Researcher: The target is a PRC-barrel domain-containing protein from Actinomycetes, possibly one domain of a longer chain. The binder is a nanobody, numbered straight along its chain rather than by an antibody scheme.
Target: MSILVQDLNQWKSAPVLDVSDAKIGTLASVYVDAATDEWLFAAVETGVVGFKKAVLVPLDGAAVGRHDIRVAFSKETVKAAPSFGTDEELGPDDEPRIYVHYGMEYSPADTPSGRRLARR
Starting nanobody: QVQLVESGGGLVQPGGSLRLSCAASGFISSIRVRGWYRQAPGKQRELVARFNSGGTTDYADSVKGRFTISGDNAKNTVYLQMNSLKPEDTAVYYCNAEVRIPYSRHLFEAYWGQGTQVTVSS

A model of the two together, with the target as the first chain:
């Protein structure tokens, strides 16, 4: 059976690998464009017991394997990204900071909340 | 379905050379053979050489200057020229390809060959 994008919810805790196959962490959730439902970021749980955190990494160019996800960014780049608590929602300033970190252009969304990202 | 077939492995003496081939076949219009990984017994799979999206190539530090990745788009084939082989290059070598997932602008599905054994031993 081929691995389909709609099955990603069954992959919670799957290994997330960097561009060179080094493990970054495990998949915690997916963030989508709030207006279009397009998949934009993986939320990756990192850290050690007692000090777990989540970082977002773009899904652009990501390759979905049988039991893992490889992103198109280095582990170093991802670990330097803004982080947040594993159960916390993004704050109002988190979205632009994440976009800036990855060199992406950010603009306010035409949504009721003004947010471009929604967690799925 | 996409199939990747590696060939060119074998037993070789230290200092020798091998050329690996990865031929991609299947009913797809936009397969992208990315490069080569290897796995030695008891170790994790590691990158050896790959094409980057910008047209540059990456090599593992342990193989730089000795290995060269190249491609033939007309044959959907990627090669790994391995020179000055060392015992620590002994591993199963896998090629990796990516296929854009239909209905997604951003995601790919990863495919792996079955691997070809390279053994460097005196």
């Amino acid at each position: 059976m081929s691995i389909l994008v709609q099955d990603l919810n069954q992959w919670k805790s799957a290994p997330v690998l960097d561009v060179s196959d080094a493990k970054i962490g495990t998949l915690a959730s997916v963030y989508v464009d709030a207006a279009t439902d397009e998949w934009l970021f993986a939320a990756v749980e990192t850290g050690v017991v007692g000090f777990k955190k989540a970082v977002l990494v773009p899904l652009d160019g990501a390759a979905v394997g049988r039991h893992d996800i490889r992103v198109a960014f280095s582990k170093e780049t991802v670990k330097a990204a803004p982080s947040f608590g594993t159960d916390e929602e993004l704050g109002p300033d988190d979205e632009p900071r994440i976009y800036v970190h990855y060199g992406m252009e950010y603009s306010p969304a035409d949504t009721p909340s003004g947010r471009r990202l929604a967690r799925r | 379905q996409v199939q990747l077939v590696e060939s060119g492995g074998g037993l070789v003496q230290p200092g020798g050379s091998l050329r690996l081939s990865c031929a991609a076949s299947g009913f797809i219009s936009s397969i992208r053979v990315r490069g080569w990984y290897r796995q030695a017994p008891g170790k994790q799979r590691e990158l050896v050489a790959r094409f980057n999206s910008g047209g540059t190539t990456d090599y593992a530090d342990s193989v730089k200057g000795r290995f060269t990745i190249s491609g033939d788009n007309a044959k959907n084939t990627v090669y790994l020229q391995m020179n000055s082989l060392k015992p620590e290059d002994t591993a199963v070598y896998y090629c990796n390809a990516e296929v854009r997932i239909p209905y997604s602008r951003h995601l790919f599905e990863a495919y792996w060959g079955q691997g070809t054994q390279v053994t460097v031993s005196s």
How does the starting design sit on the target?

Modeller: The model gives it no placement that can be trusted, so no contact can be named yet. Everything said here about binding is read from computed structures; none of it has been measured.

Researcher: Trial 1 is E98Q, at the start of CDR3, the binder's longest loop. Glutamine is close to glutamate in size but has no charge. How does the swap alter the way the binder recognises the target?

Modeller: Recognition is predicted to worsen, so E98 stays. Neither version has a reliable pose, so contacts can't explain the result. The lost negative charge is a possible reason.

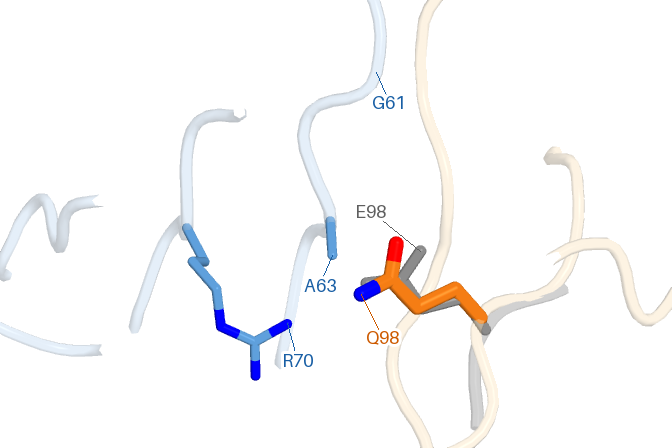
Close-up of E98Q, with the old side chain in gray, the new one in orange and the target's G61, A63 and R70 in blue. Here and below, any dashes link polar atoms that lie close in one sampled model; some don't hold up in repeat predictions, and the text doesn't count them.

Researcher: Trial 2 is A110D, near the far end of CDR3, where a small, neutral side chain becomes a charged one. Tell me whether it affects how the binder binds the target.

Modeller: It seems to: binding is predicted to weaken, and A110 stays. With no dependable pose before or after, the contacts are silent. The added bulk and charge may be unwelcome here.

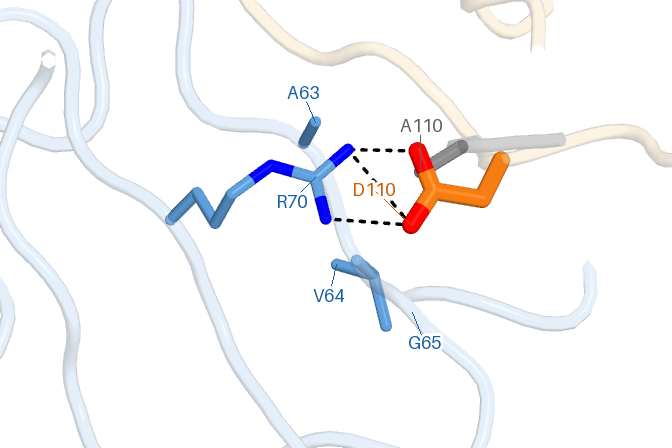
Close-up of A110D, with the target's A63, V64, G65 and R70.

Researcher: Trial 3 is L107D, towards the end of CDR3, trading a greasy side chain for an acid. Is binding to the target preserved in this variant?

Modeller: No, it's predicted to be reduced, and L107 stays. Again there is no trustworthy pose on either side of the swap. The likeliest reason is that a charge replaces an oily group.

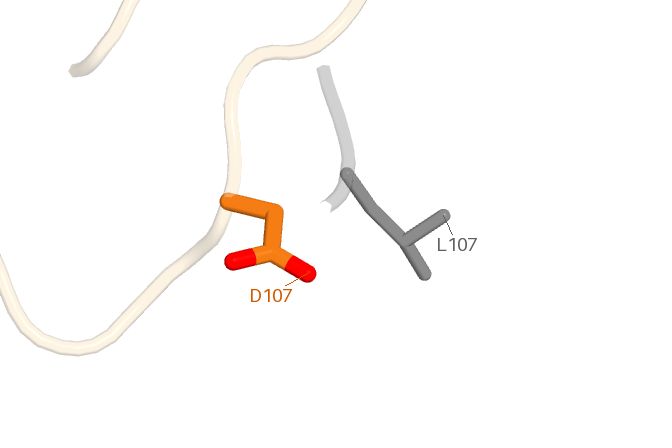
Close-up of L107D, with the old binder laid onto the new pose and no target residue close enough to be drawn.

Researcher: Trial 4 goes back to the same leucine with L107Y, which brings a larger aromatic side chain with a hydroxyl. How does it alter recognition?

Modeller: Recognition is predicted to worsen here too, and L107 stays. The pose remains uncertain, so this is only an inference, but tyrosine's extra size or polarity may not suit the position.

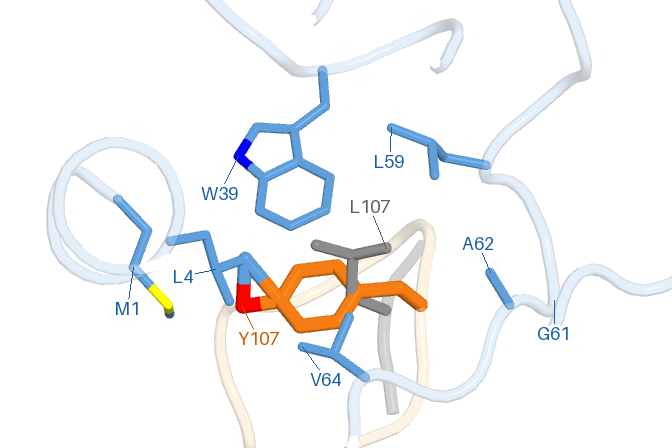
Close-up of L107Y, with the target's M1, L4, W39, L59, G61, A62 and V64.

Researcher: Trial 5 is R105P, in the middle of CDR3. It removes a long, positively charged side chain and puts in a compact, neutral one. Does it affect binding?

Modeller: It seems to: binding is predicted to improve, and P105 is carried forward. A usable pose now appears, in which P105 only grazes the target's E38. So slight a contact doesn't explain the gain.

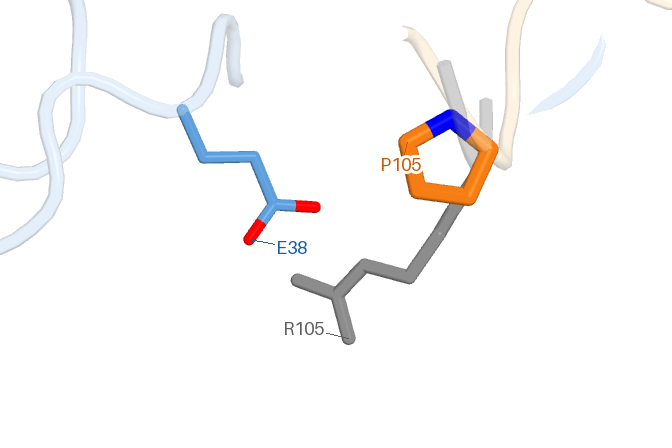
Close-up of R105P, with the target's E38.

Researcher: Trial 6 makes four CDR3 swaps on that design: E98S, S104E, P105E and F108Y. Is binding preserved?

Modeller: No, it's predicted to be greatly reduced, and none of the four is kept. In the best design so far, E98 rests against the target's A63 and forms a salt bridge with its R70. F108 lies against G61 and A63, while its backbone hydrogen-bonds with A62 and V64. S104 has no steady contact. The variant has no reliable pose. Serine can't replace the charge facing R70, which may contribute, but the trial can't separate the four.

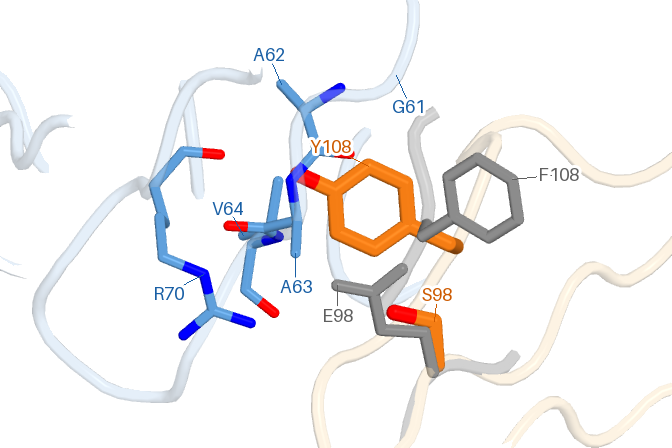
Close-up of E98S and F108Y, with the variant laid onto the earlier design's pose and the target's G61, A62, A63, V64 and R70.

Researcher: Trial 7 is F108W alone, one aromatic side chain for a larger one. How does it alter recognition?

Modeller: Recognition is predicted to worsen sharply, so F108 stays. The phenylalanine's contacts with the target's G61 and A63, and its backbone bonds to A62 and V64, can no longer be placed with confidence. Tryptophan may simply be too big for this spot.

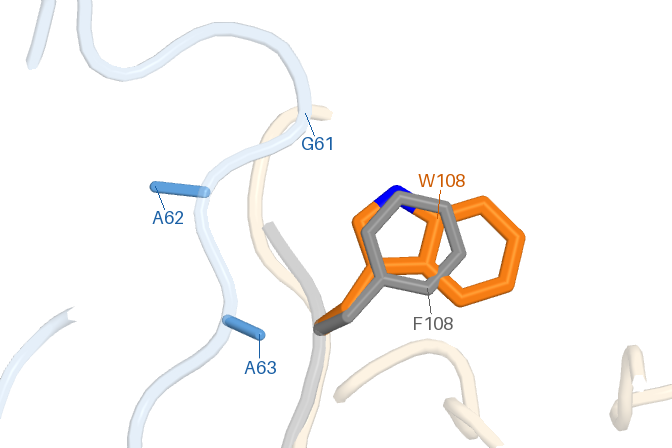
Close-up of F108W, with the target's G61, A62 and A63.

Researcher: Trial 8 is S104D, again in mid-CDR3, turning a small polar side chain into an acidic one. Does it affect binding?

Modeller: It seems to: binding is predicted to weaken by a wide margin, and S104 stays. The serine makes no steady contact and the variant has no dependable pose, so there is no lost contact to blame. A charge may be poorly tolerated at this position.

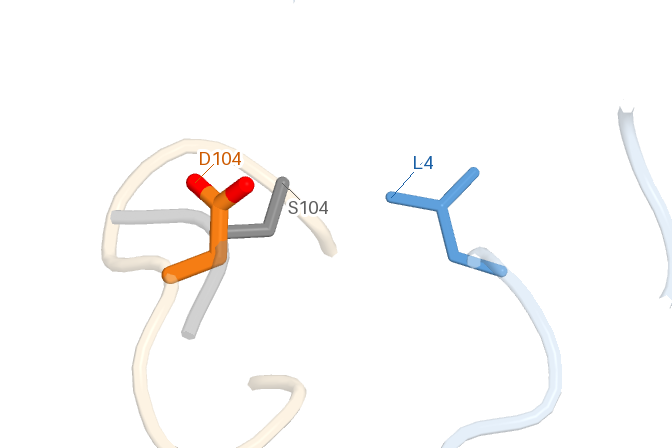
Close-up of S104D, with the variant laid onto the earlier design's pose and the target's L4.

Researcher: Trial 9 is I101L, early in CDR3. The two side chains are equally greasy and differ only in shape. Is binding preserved?

Modeller: Yes, essentially preserved, by prediction, though the swap isn't carried forward. I101 has no steady partner, whereas L101 settles against the target's S2. That extra contact brings no predicted benefit, perhaps because an oily side chain gains little from a polar serine.

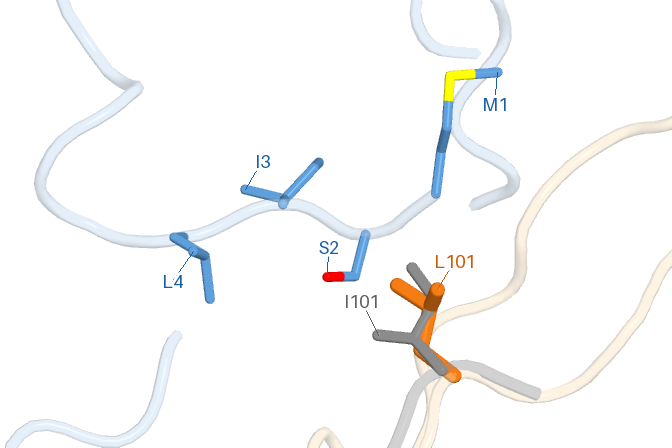
Close-up of I101L, with the target's M1, S2, I3 and L4.

Researcher: Trial 10 combines S104T, H106N, L107I and A110Y, all in CDR3. How do they alter recognition?

Modeller: Recognition is predicted to worsen severely, and all four are dropped. Before the swaps, H106 hydrogen-bonds to the target's D60 and lies against it, with a backbone bond to G61. L107 rests on L59, and A110 bonds to V64 through its backbone. Afterwards no pose is reliable. Tyrosine's bulk in place of alanine is one suspect, but the four can't be told apart.

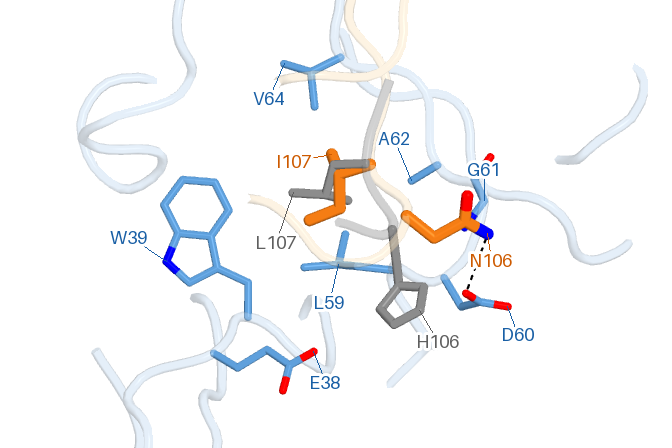
Close-up of H106N and L107I, with the target's E38, W39, L59, D60, G61, A62 and V64.

Researcher: Trial 11 is S104Y, which places a large aromatic side chain in mid-CDR3. Does it affect binding?

Modeller: It seems to: binding is predicted to improve, and Y104 is carried forward. Neither the serine nor the tyrosine shows a steady contact in this comparison, so the contacts don't account for the gain.

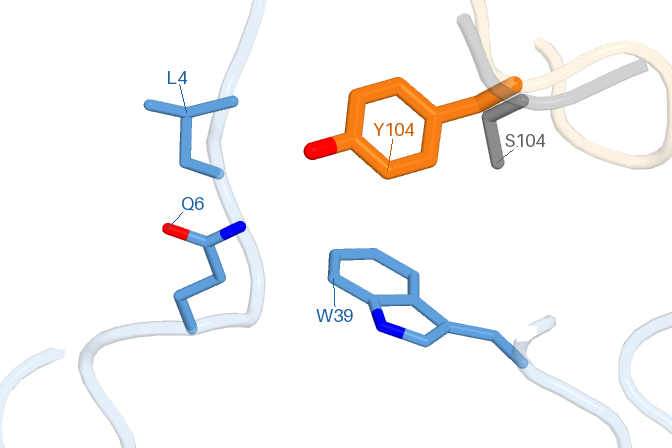
Close-up of S104Y, with the target's L4, Q6 and W39.

Researcher: Trial 12 groups E98A, L107F, F108I and A110I, all in CDR3. Is binding preserved?

Modeller: No, it's predicted to be far lower, and none is kept. The best design so far has E98 paired with the target's R70, L107 against L59, F108 against G61, A62 and A63, and backbone bonds from F108 and A110. The variant offers no trustworthy pose. Alanine at 98 leaves R70 without its charged partner, a plausible part of the loss, though the swaps came as a set.

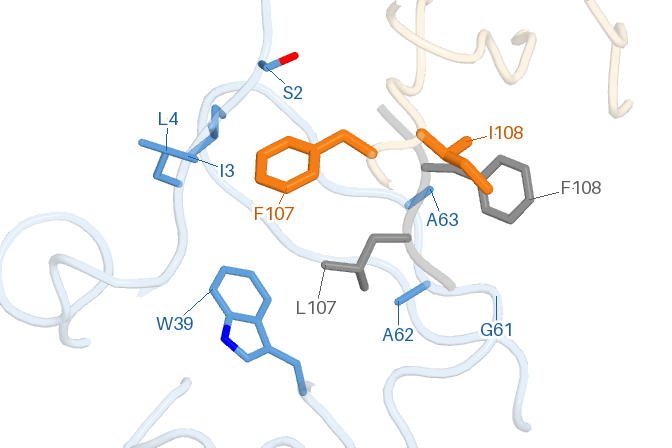
Close-up of L107F and F108I, with the variant laid onto the earlier design's pose and the target's S2, I3, L4, W39, G61, A62 and A63.

Researcher: Trial 13 joins N52S, in CDR2, to E98A, L107V and A110L in CDR3. How do they alter recognition?

Modeller: Recognition is predicted to worsen heavily, and all four are dropped. N52 only brushes the target's V19, so it has little contact to lose. The other three positions hold the R70 salt bridge, the contact with L59 and the backbone bond to V64, and none can be placed reliably afterwards. Losing the charge at 98 may again matter, but the trial doesn't isolate it.

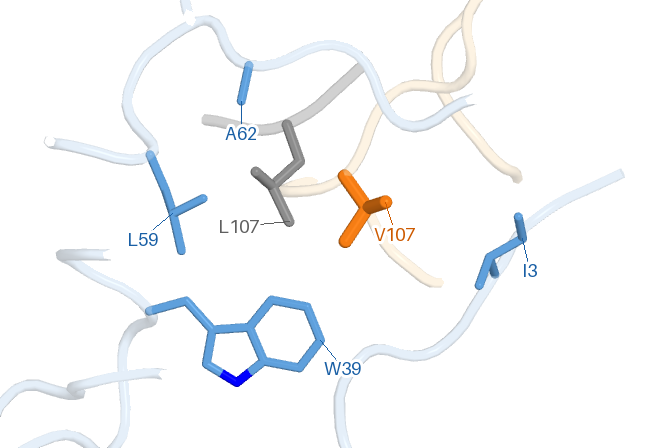
Close-up of L107V, with the variant laid onto the earlier design's pose and the target's I3, W39, L59 and A62.

Researcher: Trial 14 combines D58N in CDR2 with E98D, H106R and F108L in CDR3. Does the set affect binding?

Modeller: It seems to: binding is predicted to improve, and all four are carried forward. D98 keeps the contact with the target's A63 and the salt bridge with R70. R106 forms salt bridges with E38 and D60, reaches L40, and keeps the backbone bond to G61. L108 keeps its backbone bonds and its contacts with G61 and A63, but loses A62. N58, like D58, has no steady contact, and the binder's N96 loses a hydrogen bond to R70. Arginine's positive charge between two target acids is an attractive explanation, but no single swap can be credited.

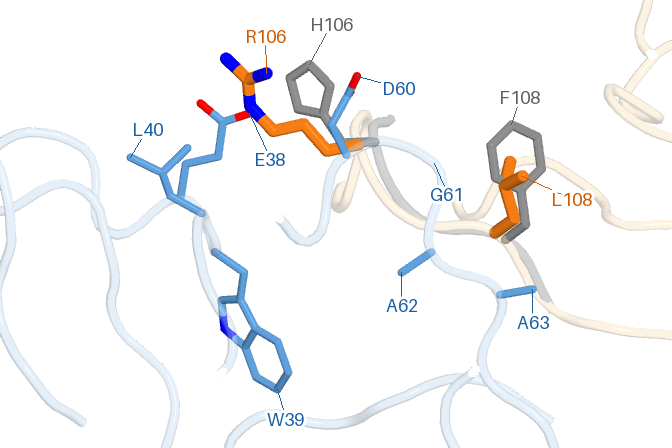
Close-up of H106R and F108L, with the target's E38, W39, L40, D60, G61, A62 and A63.

Researcher: Trial 15 is Y104R, exchanging the mid-loop aromatic side chain for a positive charge. Is binding preserved?

Modeller: No, it's predicted to be greatly reduced, and Y104 stays. The tyrosine now rests against the target's V5 and W39; the arginine keeps only V5. Elsewhere, the binder's R45 loses its salt bridge with the target's D21, L47 loses S20, and R34 moves close to R70, another positive charge. The binder's Y37 gives up its packing against R70 but gains a hydrogen bond to D21. Losing an aromatic partner for W39 may be part of the reason.

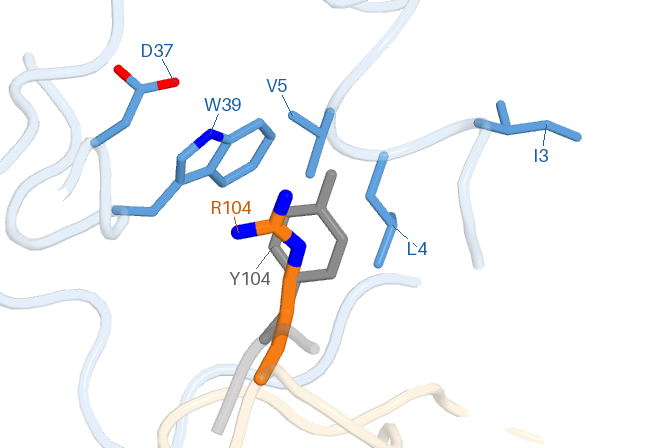
Close-up of Y104R, with the target's I3, L4, V5, D37 and W39.

Researcher: Trial 16 is D98S, at the start of CDR3, replacing an acid with a small neutral side chain. How does it alter recognition?

Modeller: Recognition is predicted to worsen, and D98 stays. The salt bridge with the target's R70 disappears, leaving S98 with only a faint touch on A63 and R70. N96 gains a hydrogen bond to R70, while the E109 side chain loses one to the backbone of S2. The missing charge is the likely reason.

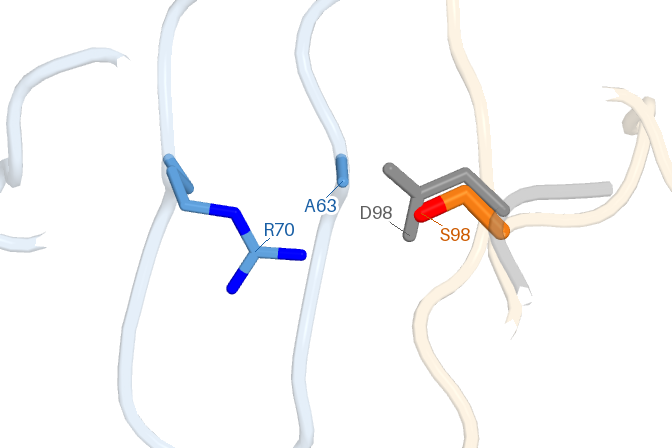
Close-up of D98S, with the target's A63 and R70.

Researcher: Which design stands at the end?

Modeller: The one from trial 14, carrying D58N, E98D, Y104, P105, R106 and L108. It is predicted to be far better than the start, with moderate confidence in its interface.
Final nanobody: QVQLVESGGGLVQPGGSLRLSCAASGFISSIRVRGWYRQAPGKQRELVARFNSGGTTNYADSVKGRFTISGDNAKNTVYLQMNSLKPEDTAVYYCNADVRIPYYPRLLEAYWGQGTQVTVSS

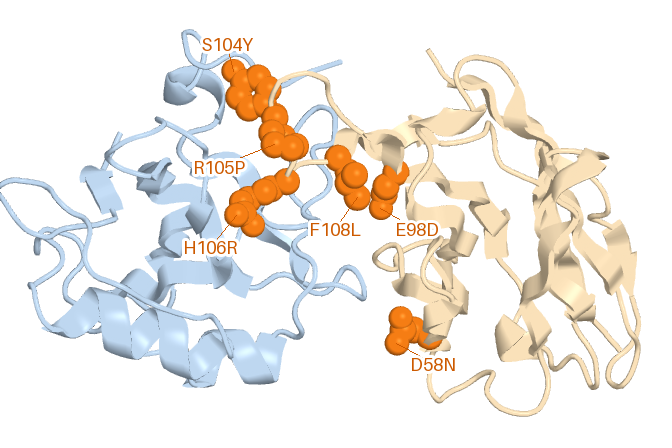
The whole final complex, with the target in pale blue, the binder in pale orange and the side chains that differ from the start as orange spheres.

Researcher: So what does this target want from a binder?

Modeller: The predictions favor a CDR3 that carries most of the interface. Position 98 wants an acid facing the target's R70: neutral Q and S each do worse alone, while D against E is never tested alone. Position 104 favors tyrosine, near V5 and W39, and both charges tried there alone, D and R, do much worse. Position 105 favors proline over arginine, for reasons the contacts don't show.

Position 106 looks suited to arginine, between the target's E38 and D60, though that swap came with others. Position 107 favors leucine against L59; D and Y each fail alone, and I, F and V appear only in losing groups. Position 108 accepts F or L beside G61 and A63, but not the larger W. Position 110 favors small alanine, with D worse alone and bulkier side chains seen only in losing groups.

Around the loop, R45 pairs with the target's D21, L47 meets S20 and E109 bonds to M1 and S2; none of these was varied, so their importance is untested. The predictions advise against losing the acid at 98, placing a charge at 104 or adding bulk at 110.